# Redesigning a minibinder against hemerythrin

The surface covered by the binder, on a hemerythrin from Alphaproteobacteria, had three parts: a helix face mixing hydrophobic and basic side chains, the end of another helix with its following loop, and a proline-containing stretch near the C terminus. All structures and binding outcomes described here came from computer prediction, not experiment.

Target sequence: MTVARKKAAHAQRGKAENAHDALVLLTAEHNEIDKLAREYERVRKTADSVEKGKAALRLCHALEGYAAIKHEVFYPAAHAVLAGKDKELLGKAAVKHDGIQDLIEKIEAMSADDPSFDSTVTVLFEQAGQLMKQEEEVLFPRLRHSHLDLLGTGERMAARRTELGTAPIDRERVRQARKVMSGR

Starting binder, 63 residues: MSKEAYKEMEEVVKELLKEKPGKSAELLFREFKFYIMLKYGNGVFTFEELLEAFFKLYKKHKK

Folding the sequences together gives this model.
Amino acid sequence: MTVARKKAAHAQRGKAENAHDALVLLTAEHNEIDKLAREYERVRKTADSVEKGKAALRLCHALEGYAAIKHEVFYPAAHAVLAGKDKELLGKAAVKHDGIQDLIEKIEAMSADDPSFDSTVTVLFEQAGQLMKQEEEVLFPRLRHSHLDLLGTGERMAARRTELGTAPIDRERVRQARKVMSGR
Amino acid sequence: MSKEAYKEMEEVVKELLKEKPGKSAELLFREFKFYIMLKYGNGVFTFEELLEAFFKLYKKHKK
Repeated sequence: MTVARKKAAHAQRGKAENAHDALVLLTAEHNEIDKLAREYERVRKTADSVEKGKAALRLCHALEGYAAIKHEVFYPAAHAVLAGKDKELLGKAAVKHDGIQDLIEKIEAMSADDPSFDSTVTVLFEQAGQLMKQEEEVLFPRLRHSHLDLLGTGERMAARRTELGTAPIDRERVRQARKVMSGR
Repeated sequence: MSKEAYKEMEEVVKELLKEKPGKSAELLFREFKFYIMLKYGNGVFTFEELLEAFFKLYKKHKK
């Protein structure tokens, strides 16, 4: 009873609580990114550069999709409800995402055998971790106390993710969305 | 994955290696995804399926 009931309750809670809530969906993205970063660290200790390169690409793939959904759906919705000074949080996040995207593209252009590969991937998930932490600690509470339609925004994020599928991200479109958010 | 799709993926990898000598496997994988998405449509293969197929074929055909 205990294990089976806890699994059923967890599945039911997850379905009812986080199906469409934007902040719950983003927290799930953050957890997946953390998992992939830990997998990279595990694989790099084995000295298998092919598996290390694959682990880095899984992390980059997760980060790029996460950034695209945020810039196309989440940040515009947040911008519409935040007070003027709090909109600066979104501009700062967009600048941090510029750096993250630069690192993703650098990693894709280098061999997993490159002497700088490990340090480049490490800087990537350090930067992503700093952004995710700031959002969870500062931005998310501000949005929970706003009139943001968290369920509607979450539905649009999920729909856009389905629409994107496995297609390569339109990097120019996302870059333009970051420029709008940052004023750059 | 069907044997027909895998054979097509193999031809794409061989063409990428021929057209873009010296490019990293990581960069070529990005282009491989793009070609396969154009041929078969978005969402037909998962990211993991594409990653595993590409690196297997890359390893087989790299000189």

The binder's second helix lay against target Leu57, Glu108 and Pro168, and its third against target Lys54, Leu57, Arg58 and His61. Each round made substitutions in the binder and was compared with the reference, the best design up to that point.

## Round 1: serine 24 to tryptophan

This substitution brought a predicted loss. Binder Ser24, in a loop, had hydrogen-bonded to the backbone of target Glu108, whereas tryptophan lay against target Ala109, Met110 and Ser111. The large ring probably suited this backbone-lined site poorly, and the starting design remained the reference.

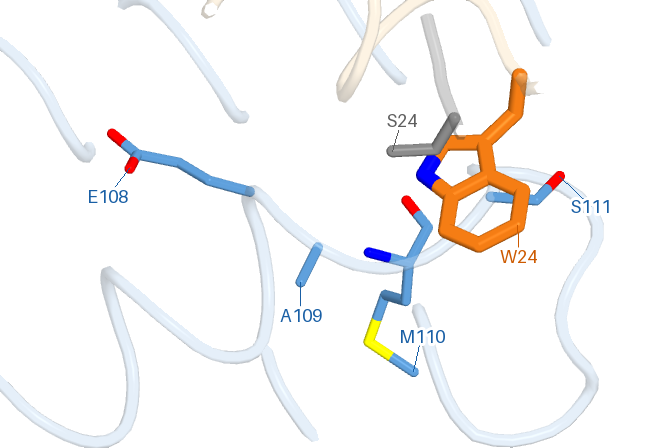
Serine 24 to tryptophan beside target Glu108 to Ser111, with the old side chain gray, the new one orange and target residues blue. Here and below, any dashes link polar atoms that lie close in one sampled model; the text goes by what most predictions agree on, which may be fewer bonds.

## Round 2: lysine 18 to glutamate, phenylalanine 34 to asparagine, glutamate 48 to arginine

Predicted affinity was far lower, so all three were discarded. Binder position 18 made no lasting contact either way. Asn34 gave up the phenylalanine's packing against target Pro168, and Arg48 replaced a salt bridge to target Arg58 with a like charge. Either change could have been costly.

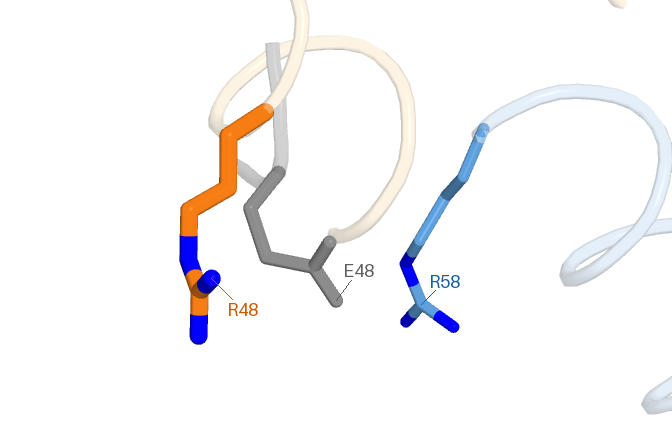
Glutamate 48 to arginine, with target Arg58.

## Round 3: glutamate 26 to asparagine

The result was a predicted gain, and this design became the reference. Binder Asn26, in the second helix, still touched target Leu57 and Glu108 but added hydrogen bonds to the backbone of target Ile107 and Met110. An amide can donate hydrogen bonds to backbone carbonyls, as a carboxylate cannot, and removing a negative charge beside target Glu108 may also have helped.

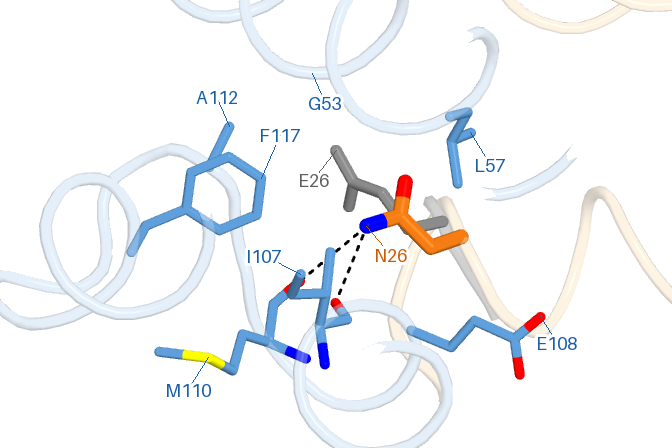
Glutamate 26 to asparagine, with target Leu57, Ile107, Glu108 and Met110 among the residues drawn.

## Round 4: asparagine 42 to arginine, phenylalanine 47 to glutamine

A large predicted loss followed, and the pair was dropped. Binder Asn42, in a loop, had hydrogen-bonded to target Thr166 and Ala167, but arginine only rested against target Pro168. In the third helix, Gln47 kept the phenylalanine's contact with target His61 and lost that with target Arg58. Both polar anchoring and aromatic packing may have suffered.

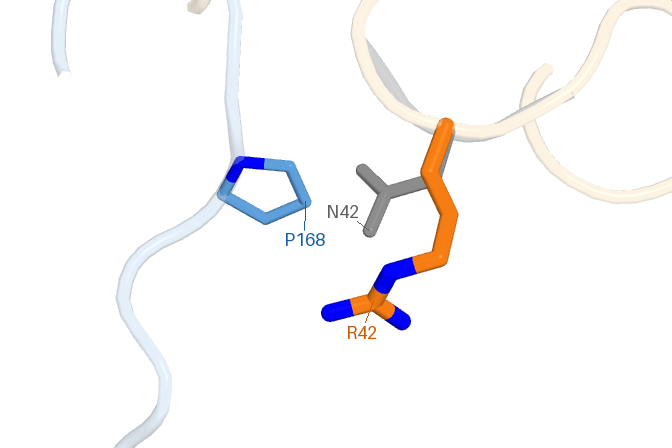
Asparagine 42 to arginine near target Pro168, with the old binder laid onto the new pose.

## Round 5: serine 24 to tyrosine, methionine 37 to leucine, glutamate 52 to aspartate

Together these lowered predicted affinity, leaving the reference unchanged. Binder Asp52 preserved the salt bridges to target Lys54 and Arg58, and Leu37 packed against target Pro168, which methionine had only grazed. Tyr24 traded the hydrogen bond to target Glu108 for contact with target Met110 and Ser111. By analogy with round 1, its bulk was the likeliest cause.

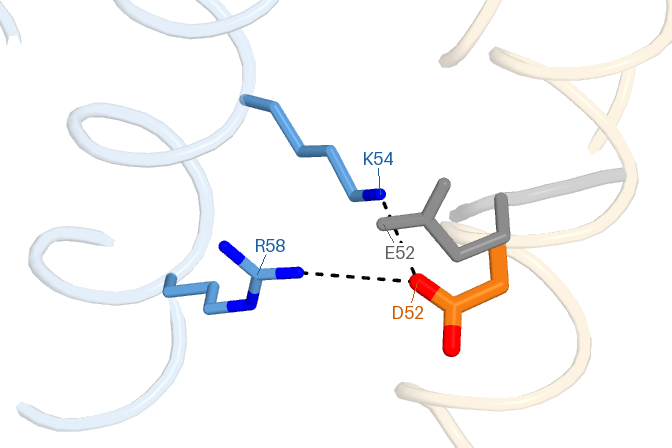
Glutamate 52 to aspartate, with target Lys54 and Arg58.

## Round 6: asparagine 42 to isoleucine, glutamate 48 to aspartate, phenylalanine 55 to isoleucine

The combination gave a predicted loss and was set aside. Binder Ile42 touched target Ala167 and Pro168 without the asparagine's hydrogen bonds. The shorter Asp48 scarcely reached target Arg58, losing the salt bridge, and Ile55 retained target Val50 and Lys54 but not Leu57. Each substitution gave something up, so none could be singled out.

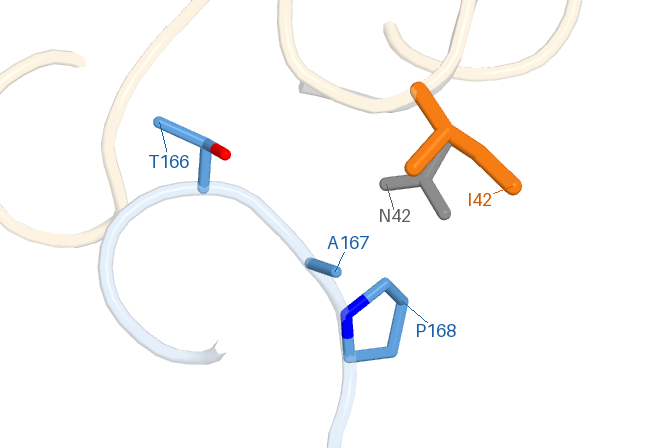
Asparagine 42 to isoleucine near target Thr166, Ala167 and Pro168, with the old binder laid onto the new pose.

## Round 7: leucine 27 to valine, phenylalanine 47 to tryptophan

Predicted affinity was higher, and both were carried forward. Binder Trp47 kept contact with target Arg58 and His61 and extended to Leu57, while the smaller Val27 retained target Ala109 but left Glu108. The broad indole plausibly covered more of the helix face, although it was not tested alone.

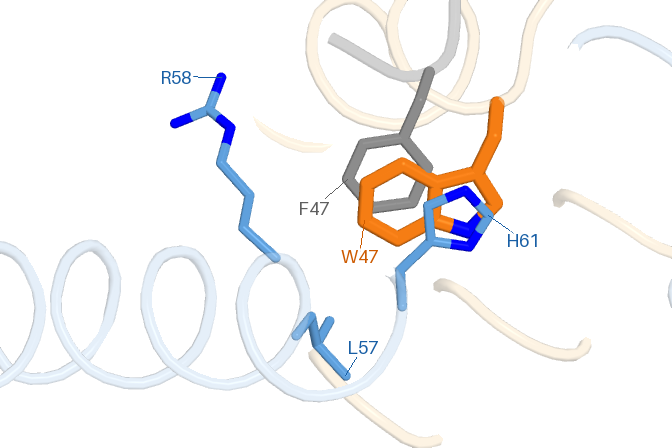
Phenylalanine 47 to tryptophan, with target Leu57, Arg58 and His61.

## Round 8: arginine 30 to phenylalanine, leucine 38 to glutamate

The prediction was essentially unchanged, and neither was kept. Binder Arg30 had only brushed target Glu108 and Ala109, whereas phenylalanine packed against target Leu57 and Glu108. Position 38 made no lasting target contact before or after. Either the extra packing mattered little or Glu38 offset it.

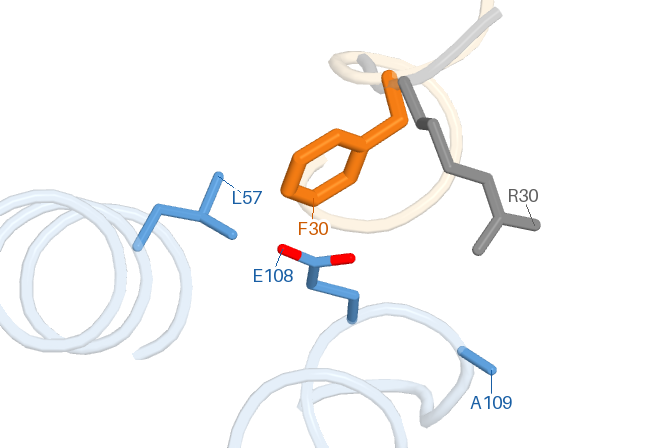
Arginine 30 to phenylalanine, with target Leu57, Glu108 and Ala109.

## Round 9: arginine 30 to leucine, tryptophan 47 to glutamine, glutamate 48 to tryptophan

These produced a large predicted loss and were rejected. Binder Leu30 gained packing against target Glu108, but Gln47 let go of target Leu57 and Arg58, touching only His61. Trp48 lay against target Arg58 in place of the salt bridge. An aromatic ring one position along apparently could not make up for what was removed.

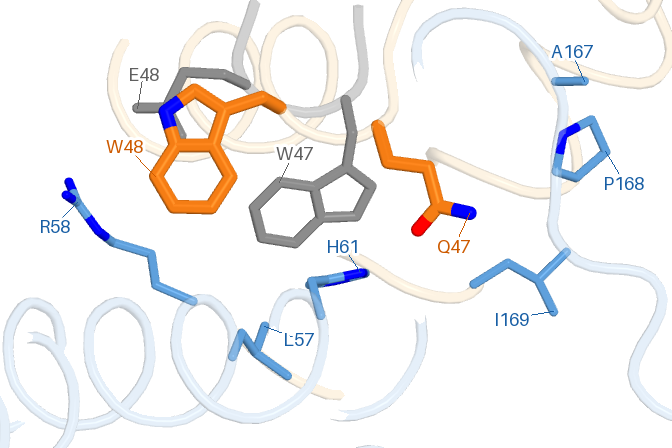
Tryptophan 47 to glutamine and glutamate 48 to tryptophan, with target Leu57, Arg58, His61 and Ala167 to Ile169.

## Round 10: asparagine 26 to glutamate, tryptophan 47 to phenylalanine

Restoring both original residues lowered predicted affinity, so the reference stood. Binder Glu26 hydrogen-bonded to the backbone of target Ala112 instead of Ile107 and Met110. Phe47 touched the same target residues as tryptophan had, which, together with round 3, pointed toward position 26 as a cause.

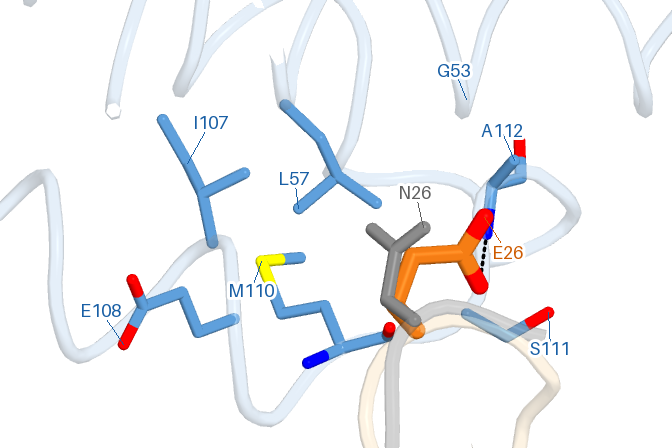
Asparagine 26 to glutamate, with target Leu57, Ile107 and Met110 to Ala112 among the residues drawn.

## Round 11: glycine 43 to serine, tryptophan 47 to histidine, tyrosine 58 to tryptophan

This set was dropped after a predicted loss. Binder Ser43 lacked the glycine's backbone hydrogen bond to target Thr166, perhaps because glycine allows loop shapes that other residues resist. His47 reached only target His61, and binder Trp58 lost the tyrosine's contact with target Val50. The whole binder also shifted, further blurring the cause.

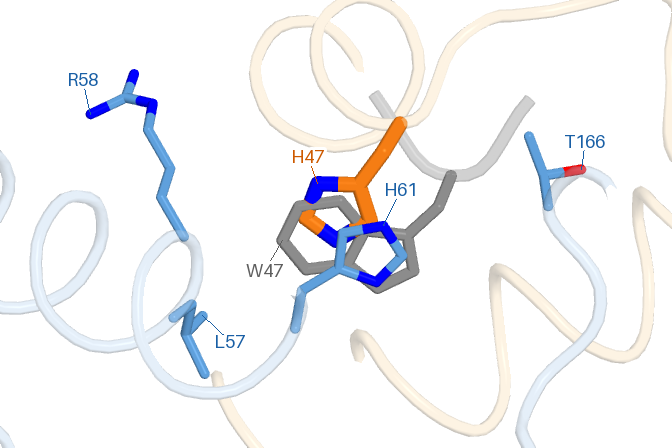
Tryptophan 47 to histidine, with target Leu57, Arg58, His61 and Thr166.

## Round 12: phenylalanine 29 to glycine, leucine 51 to isoleucine

Predicted affinity fell sharply, and the reference was retained. Binder Phe29 had packed against target Leu57, and Leu51 against target Lys54, Leu57 and Arg58. Glycine made no lasting contact, and the β-branched isoleucine only skimmed target Lys54 and Leu57. Uncovering Leu57 from both helices was a likely cause, and glycine may also have destabilized its helix.

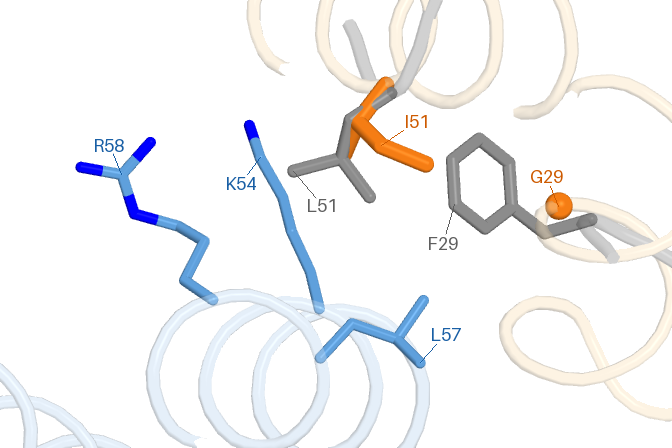
Leucine 51 to isoleucine and phenylalanine 29 to glycine, with target Lys54, Leu57 and Arg58.

## Round 13: serine 24 to glycine

Glycine left predicted affinity about level and was not adopted. In this reference, binder Ser24 hydrogen-bonded to the backbone of target Met110 and packed against Ser111, while glycine made only faint contact with Ser111. The hydroxyl thus seemed dispensable, suggesting that the earlier aromatic residues had suffered from their size.

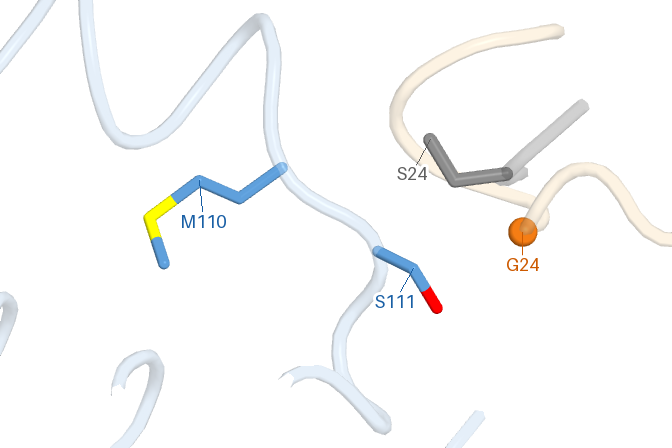
Serine 24 to glycine, with target Met110 and Ser111.

## Round 14: lysine 23 to arginine

There was no appreciable predicted gain or loss, and lysine stayed. Neither side chain at this binder loop position held a contact with the target, and the positive charge was conserved.

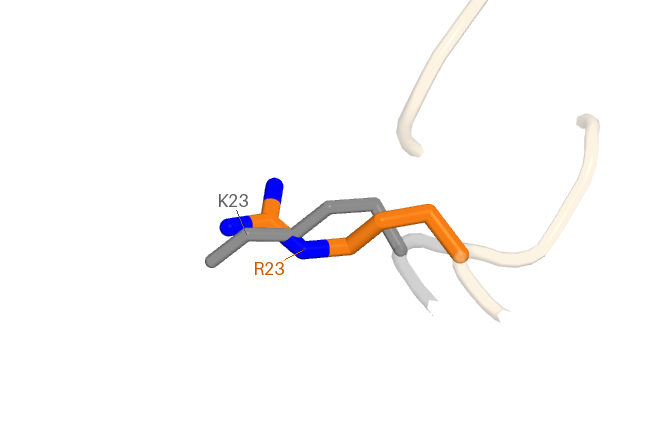
Lysine 23 to arginine, with no target residue close enough to be drawn.

## Round 15: lysine 20 to histidine, serine 24 to alanine, arginine 30 to phenylalanine

The three gave a predicted gain and were kept. Binder position 20 remained out of steady contact. Ala24 gave up the hydrogen bond to target Met110 but still packed against Ser111, and Phe30 again met target Leu57 and Glu108. Because Phe30 had brought no net change alongside Glu38 in round 8, the credit could not go to one substitution.

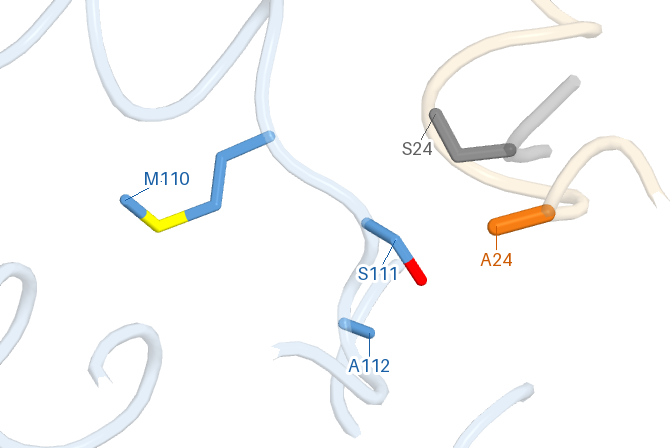
Serine 24 to alanine, with target Met110, Ser111 and Ala112.

## The final design

Round 15 yielded the best design, with predicted affinity far higher than at the start and a confidently modelled interface. It carried His20, Ala24, Asn26, Val27, Phe30 and Trp47.

Final sequence: MSKEAYKEMEEVVKELLKEHPGKAANVLFFEFKFYIMLKYGNGVFTWEELLEAFFKLYKKHKK

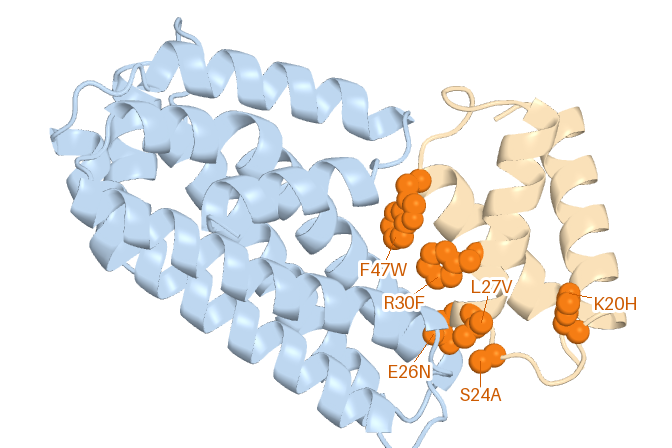
The final complex, with the target pale blue, the binder pale orange and side chains that differ from the start as orange spheres.

## What the target asked of a binder

The predictions favored hydrophobic cover around target Leu57, supplied by binder Phe29, Phe30, Trp47, Leu51 and Phe55, with a large aromatic residue at 47 also spanning target Arg58 and His61. Acidic side chains bordered this patch: binder Glu48 paired with target Arg58, and Glu52 with target Lys54 and Arg58.

Near target Ile107 to Ala112, they favored a neutral amide at binder position 26, the only gain traced to a single substitution, and a small residue at 24. Near target Thr166 to Pro168, the preferred designs retained binder Phe34, Asn42 and Gly43.

By the same predictions, the features to avoid were bulky rings at 24, glutamate at 26, glutamine or histidine at 47, loss of the salt bridge at 48, and reduced packing at 29 and 51. Most were tested only in combination, so their individual costs remained uncertain.